Fitting a nanobody to a bacterial nucleotidyltransferase domain

The chemical problem at this site is one of mixed character. The target, a nucleotidyltransferase domain-containing protein from a Nitrospirota bacterium, presents aromatic side chains and backbone hydrogen-bonding groups along a strand, beside helices bearing both nonpolar and acidic residues. A binder must cover the oily parts without burying polar groups unpartnered. All structures and binding effects here are computed; none of these binders has been made or assayed.

Target sequence: MMIEVFSLATIRERFGTGTPRRQFLYERLHAVVTRLYETGKVRHIYLFGSFSTEAPMPNDVDLFVVMAADFRTTGLPDELLAVFIHDTCRIRYNADVFWVTESIGAEHIADALTVFSRDRQFRTQPIVEVIP

Starting nanobody: QVQLQESGGGLVQAGGSLRLSCAVSGSRFYLYSYGWYRQAPGKQREFVASISPVGRTNYRDSVKGRFTISRDNAKNTVYLQMNSLKPEDTAVYYCNAEFLFNTVDDGELDYWGQGTQVTVSS

Backbone model:
């Protein structure tokens, strides 16, 4: 599986225009990515799901995030912690964030990417890696 | 959160077969690894079989070739097909679920069913 790497600017141009819904979701994505990078511990952010497809009305932003092996949520400021709490992140950012640390291992991370490369009907869907 | 309910246990003669089912309720069935464990009287719970979200399986050596774990994402159900049953397979069988990703609220907790009895008579 080849995963293209897009900047946030490229993601805005490719996925975050065309409709008010996509513009709104891009703003949510930008906010989440900003919070993630404020931790200083991001290794990879993968965008998948309907937002990264041709779907006309995506509901939310779907992210799979790999954090550094030493990353801990203990002691994070509430604004950063919210990104890692699934329900809070959905409410605040319209985003499903699934995350692991690198300590889980490369095979586990590859399995997660395989799971996310298919939609709920098991059809192949794109994954892109996000950088600022 | 998920809830697990096993069924399909019972009494069977040695050499026979049983199919255990684990009905999984809750969202995101496809994001869990599932396993079967068993506990015989006076013994510790032991691993039997597991299946990852991508379908990778693993088996205890003593059941390999006789037991098959499978998952049906459409029915939110995990199965254990048990063939060539032996009296030493007699135990309570438990379904287990493990989430693929980290959480903040409850950590990386395992989820367990209540178990189903399998009794293999000679």
């Amino acid at each position: 599986m080849m995963i293209e790497v897009f900047s946030l600017a490229t993601i805005r141009e490719r996925f975050g225009t065309g409709t008010p819904r996509r513009q709104f979701l891009y703003e949510r994505l930008h906010a989440v990515v900003t919070r993630l990078y404020e931790t200083g511990k991001v290794r990879h952010i993968y965008l998948f799901g309907s937002f990264s497809t041709e779907a006309p009305m995506p509901n939310d932003v779907d992210l799979f995030v790999v954090m550094a092996a030493d990353f801990r949520t203990t002691g994070l400021p509430d604004e950063l912690l919210a990104v890692f709490i699934h329900d809070t992140c959905r409410i605040r950012y319209n985003a499903d964030v699934f995350w692991v640390t690198e300590s889980i291992g490369a095979e586990h991370i590859a399995d997660a990417l395989t799971v996310f490369s298919r939609d709920r009907q098991f059809r192949t869907q794109p994954i892109v890696e996000v950088i600022p | 959160q998920v809830q697990l309910q096993e069924s399909g246990g019972g009494l069977v003669q040695a050499g026979g077969s049983l199919r255990l089912s684990c009905a999984v309720s809750g969202s995101r069935f496809y994001l869990y690894s599932y396993g079967w464990y068993r506990q015989a009287p006076g013994k510790q719970r032991e691993f039997v079989a597991s299946i990852s979200p991508v379908g990778r399986t693993n088996y205890r050596d003593s059941v390999k070739g006789r037991f098959t774990i499978s998952r049906d994402n459409a029915k939110n159900t995990v199965y254990l097909q048990m063939n060539s049953l032996k009296p030493e397979d007699t135990a309570v069988y438990y379904c287990n679920a493990e989430f693929l990703f980290n959480t903040v609220d409850d950590g990386e907790l395992d989820y367990w069913g209540q178990g189903t009895q399998v009794t293999v008579s000679s």

Numbering runs sequentially along each chain rather than following an antibody scheme. Every mutation is in the binder, and each mutant is built on and compared with the current lead, initially the starting nanobody.

L100S/N102S alters CDR3, where Leu100 rests against target His108 and Ala112, and Asn102 packs and pairs backbones with target Trp99. In a word, the predicted binding is worse. The binder shifts: Ser100 keeps only a backbone hydrogen bond to His108, while Ser102 meets target Phe98 and bonds to the Trp99 backbone. Binder Arg28 gains salt bridges, but these apparently cannot repay the nonpolar packing lost here and in the other loops.

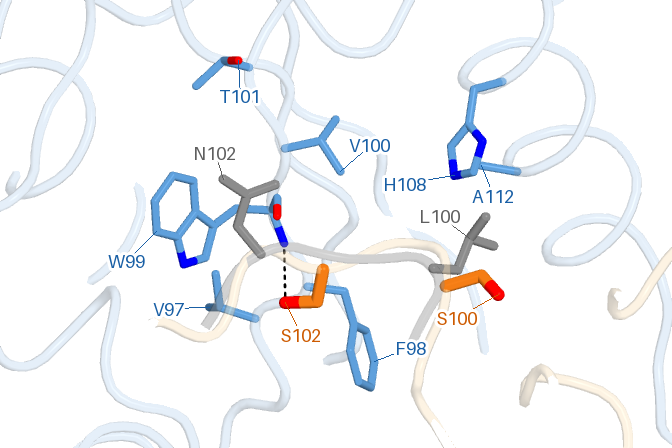
L100S/N102S near target Phe98, Trp99, His108 and Ala112, with old side chains gray, new ones orange and target residues blue. The close-ups each come from a single predicted structure, whose polar contacts are dashed; the text goes by what most predictions agree on, which may be fewer bonds.

R56S/N102V replaces the same asparagine along with Arg56 of CDR2, which forms salt bridges with target Glu107 and Asp111. The pair renders the binder far less potent in the prediction. No reliable pose emerges. Losing the charge that complements the acidic helix is a plausible cause, though the valine may contribute.

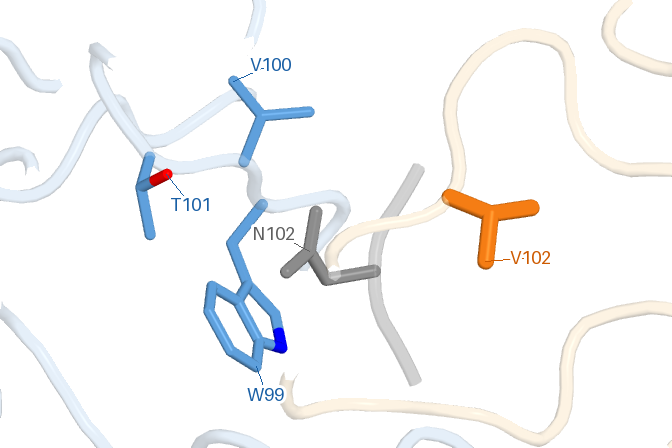
N102V beside target Trp99, Val100 and Thr101.

L31V/F101L shrinks two hydrophobic residues. Leu31 of CDR1 touches target Phe98 and Phe116, and Phe101 of CDR3 sits among target Phe64, Phe98, Trp99, Ala112 and Phe116. It would seem that the change leaves computed affinity much lower. The complex cannot be modelled with confidence, perhaps because the smaller side chains underfill this aromatic cluster.

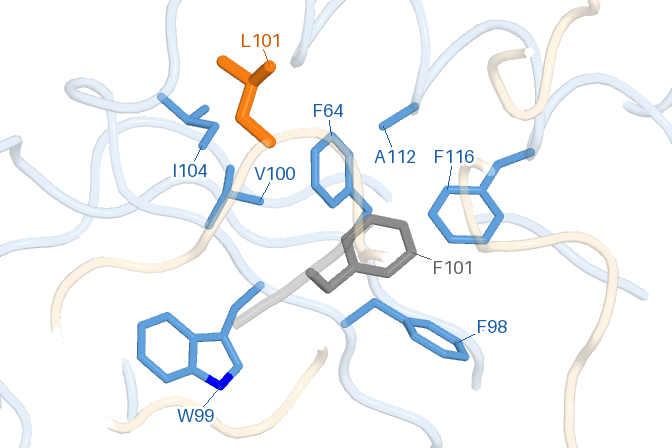
F101L overlaid on the lead's pose, among target Phe64, Phe98, Trp99 and Phe116.

R28T/F99H changes Arg28 of CDR1, which lies against target Phe98, and Phe99 of CDR3, which only grazes it. This variant is predicted to bind much less strongly than the current lead. Its placement is uncertain, but a short threonine and a more polar ring may cover Phe98 poorly.

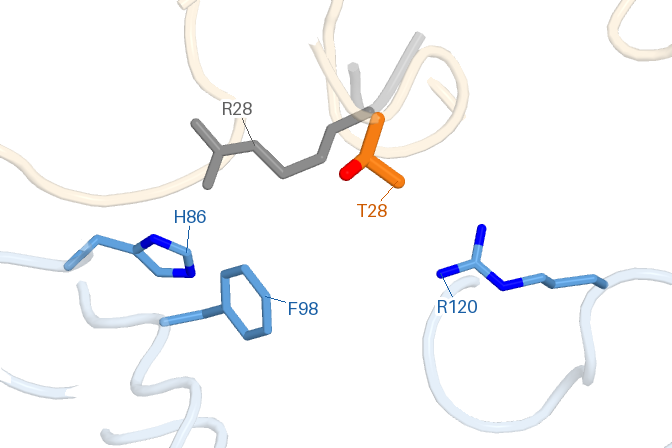
R28T near target His86, Phe98 and Arg120.

P53L/N102E replaces Pro53 of CDR2, which brushes target Val115, and Asn102, the partner of target Trp99. Binding is expected to increase, and this mutant becomes the current lead. Leu53 packs against Val115, while Glu102 preserves the backbone pairing and extends its packing to target Val100. Binder Phe101 also reaches Val100 and Tyr30 engages target Arg120, although binder Leu100 loses its hydrogen bond and its contact with target Ala112. Fuller packing probably explains the gain, which cannot be assigned to either mutation alone.

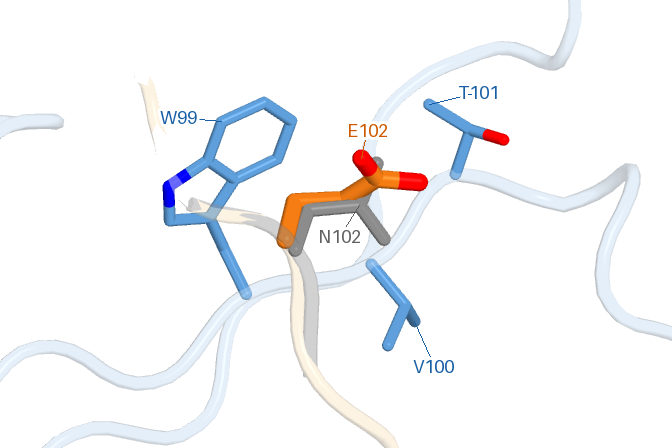
N102E alongside target Trp99, Val100 and Thr101.

L53F/E102D revisits both positions, enlarging the leucine on target Val115 and shortening the glutamate on target Trp99 and Val100. The predicted verdict is much worse. With no dependable pose, the cause is conjectural: the ring may crowd the helix, or aspartate may hold its charge too near the strand.

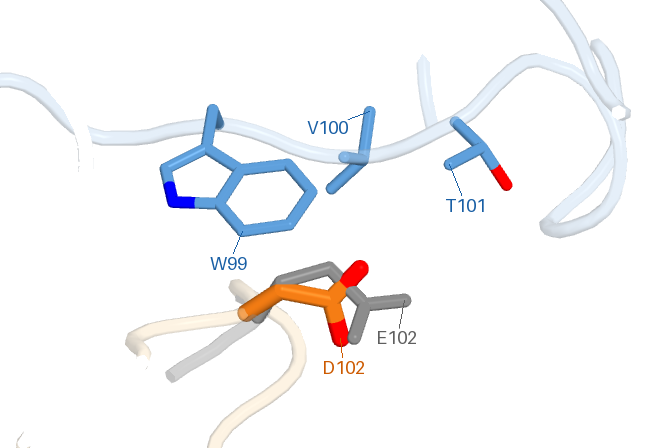
E102D next to target Trp99, Val100 and Thr101.

S52G/F101L removes the CDR2 serine that skims target Asp111 and puts leucine in place of the ring within the target's aromatic cluster. These mutations render the modelled binder far less potent. No convincing complex forms. Leucine lacks the broad face of phenylalanine, and glycine may additionally loosen CDR2.

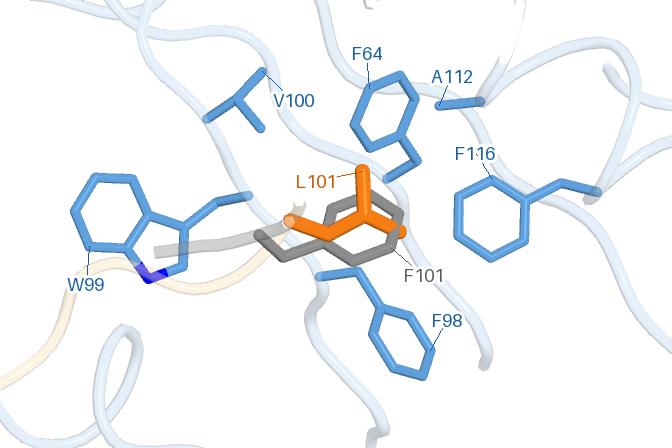
F101L amid target Phe64, Phe98, Val100 and Phe116.

L53W/F101Y enlarges Leu53, on target Val115, and adds a hydroxyl to Phe101, near target Phe64 and Phe116. Predicted affinity falls steeply, and the binding mode is unresolved. Tryptophan could be too bulky, or the hydroxyl could be buried without a partner.

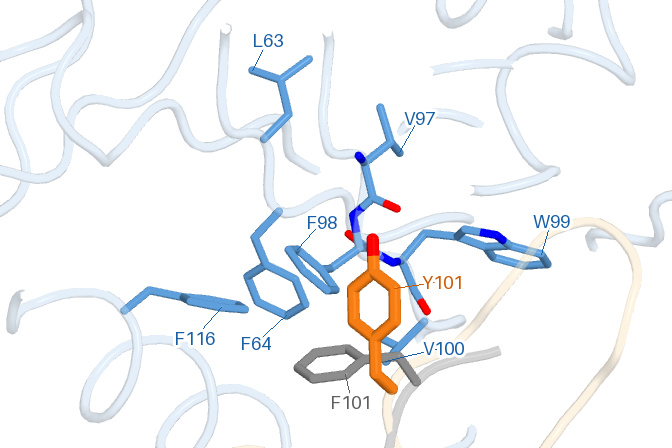
F101Y superposed on the lead's pose, with target Phe64, Phe98, Trp99 and Phe116.

Y30D/L53K introduces charges at Tyr30 of CDR1 and at Leu53. Both touch target Val115, and the tyrosine also packs and hydrogen bonds with target Arg120. It seems from the prediction that this variant binds far less strongly than the current lead. It finds no settled position, plausibly because charged groups make poor cover for a valine.

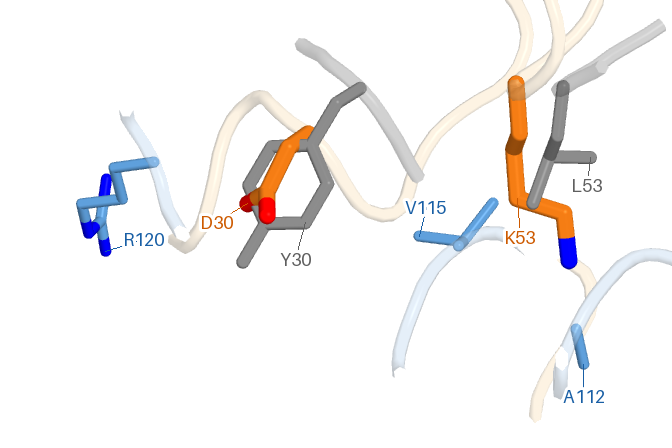
Y30D/L53K around target Ala112, Val115 and Arg120.

R28Y/S52N exchanges the arginine on target Phe98 and the serine that just reaches target Asp111. Binding is expected to rise, and the mutant is adopted as the current lead. Tyr28 spans target His86 and Phe98, Asn52 hydrogen bonds to Asp111, and binder Phe99 now settles against Phe98. Binder Arg56 loses its packing with target Glu107 but keeps its salt bridges. Either the added aromatic contact or the new hydrogen bond could account for the improvement.

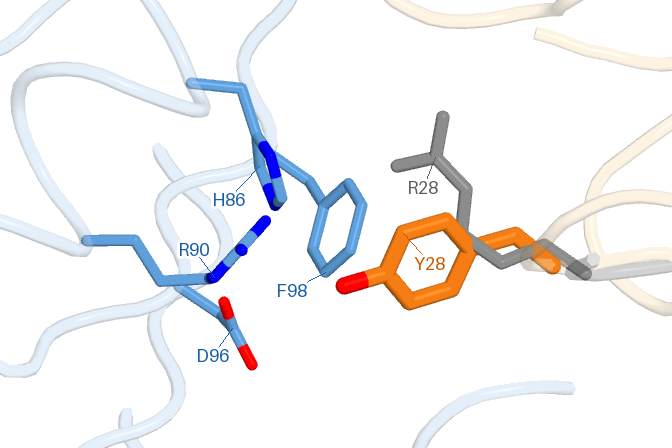
R28Y with target His86, Arg90, Asp96 and Phe98.

L31K/V104F changes Leu31, against target Phe98 and Phe116, and Val104 of CDR3, nestled among target Thr73, Leu81, Phe84 and Ile85. In short, the computed binding is far worse. No pose can be trusted, but lysine would bring charge to an oily surface, and phenylalanine may overfill the valine's pocket.

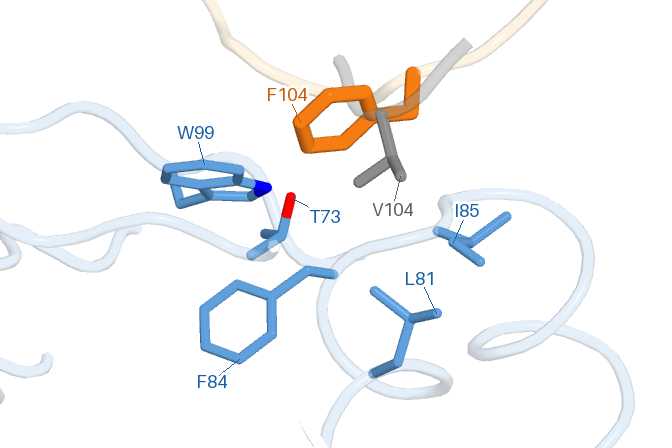
V104F among target Thr73, Leu81, Phe84 and Ile85.

F101R/V104Q makes polar the CDR3 residues occupying the target's aromatic cluster and its Leu81 pocket. This is predicted to render the binder much less potent. Neither new side chain holds a stable contact, and the binder moves. Its Tyr28 trades target His86 for Asp62 and Asp96, and its Asn52 releases target Asp111. The hydrophobic anchors appear to have held the rest in register.

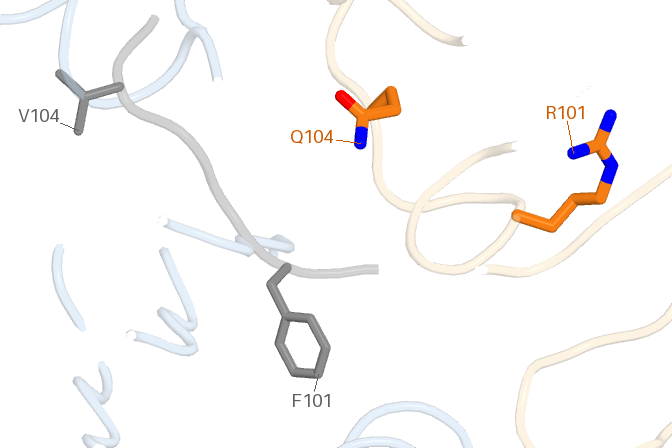
F101R/V104Q, with the lead superposed on the mutant's pose and no target residues drawn.

V54P/E102N replaces Val54 of CDR2, which lies on target Asp111 and Thr114, and restores asparagine in place of the glutamate on target Trp99 and Val100. Modelled affinity comes out lower. Pro54 misses Thr114, and Asn102 gives up Val100 while adding hydrogen bonds to the backbone of target Val97 and Trp99. Binder Phe101 also loses touch with Trp99. The extra bonds seemingly fail to offset the lost packing.

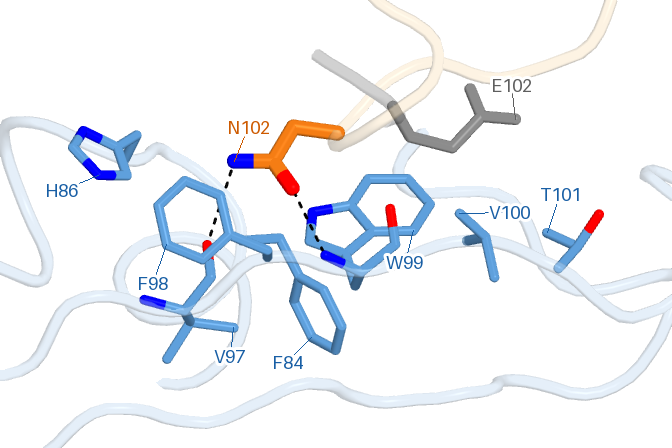
E102N near target Val97, Phe98, Trp99 and Val100.

F101V/V104W shrinks the residue in the target's aromatic cluster and enlarges the one against target Leu81 and Phe84. The variant is predicted to bind far more weakly than the current lead, and it yields no credible pose. Both replacements are hydrophobic, which suggests that shape matters as well as oiliness.

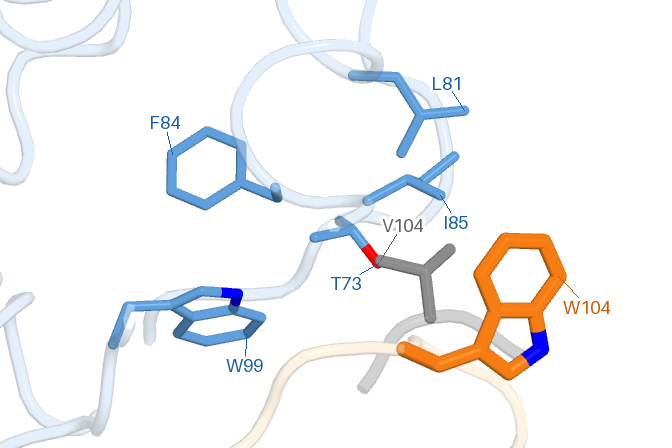
V104W with target Thr73, Leu81, Phe84 and Ile85.

Y28E/F101W substitutes an acid for the tyrosine on target His86 and Phe98, and a larger ring for Phe101 beside target Phe64 and Phe116. Binding is expected to decrease sharply. The arrangement of the complex is uncertain; glutamate may suit the aromatic surface poorly, and tryptophan may not fit the cluster.

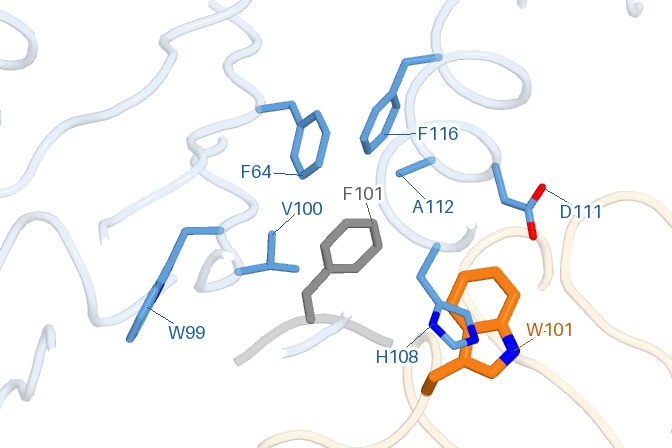
Y28E/F101W is represented by F101W, placed on the lead's pose near target Phe64, Trp99, Ala112 and Phe116.

Y30F/F101L removes the hydroxyl from Tyr30, which in this lead packs only against target Val115, and again puts leucine in the aromatic cluster. The predicted result is much worse, with no well-defined pose. F101L has now fared badly beside three different mutations, making it the likelier cause, although it is never examined alone.

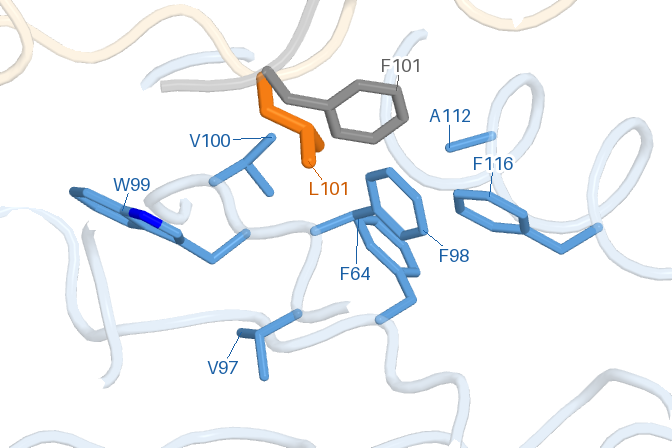
F101L surrounded by target Phe64, Phe98, Trp99 and Phe116.

The best design overall carries R28Y/S52N/P53L/N102E. It is predicted to bind better than the starting nanobody, with moderate confidence in the modelled interface.

Final nanobody: QVQLQESGGGLVQAGGSLRLSCAVSGSYFYLYSYGWYRQAPGKQREFVASINLVGRTNYRDSVKGRFTISRDNAKNTVYLQMNSLKPEDTAVYYCNAEFLFETVDDGELDYWGQGTQVTVSS

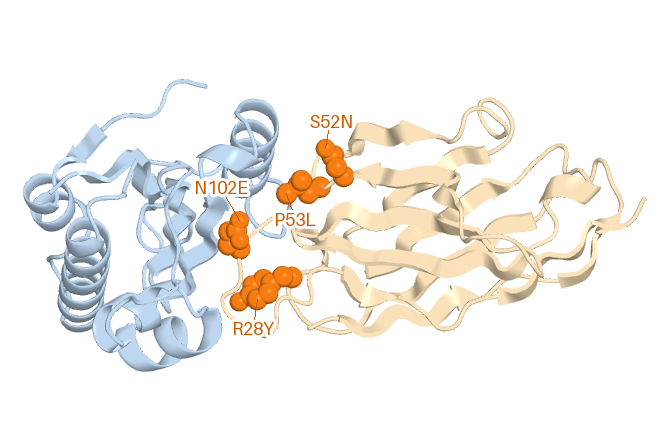
The final complex, with the target pale blue, the binder pale orange and the side chains changed by R28Y/S52N/P53L/N102E as orange spheres.

The predictions favor a binder anchored by hydrophobic side chains of matching size: phenylalanine at binder position 101 in the target's aromatic cluster, leucine at 31 beside it, and valine at 104 against target Leu81, Phe84 and Ile85. At binder position 102 they favor glutamate, which packs along target Trp99 and Val100 while its backbone pairs with the strand. Around this core they prefer tyrosine at 28 over target His86 and Phe98, tyrosine at 30 and leucine at 53 on target Val115, and valine at 54 on target Thr114. The target's acidic Glu107 and Asp111 are best met by arginine at 56, with asparagine at 52 bonding to Asp111. Because the mutations come in pairs, each preference remains an inference. The predictions disfavor resizing the anchors, placing large rings at 53, putting charge on the nonpolar patches, and giving up packing for extra polar contacts.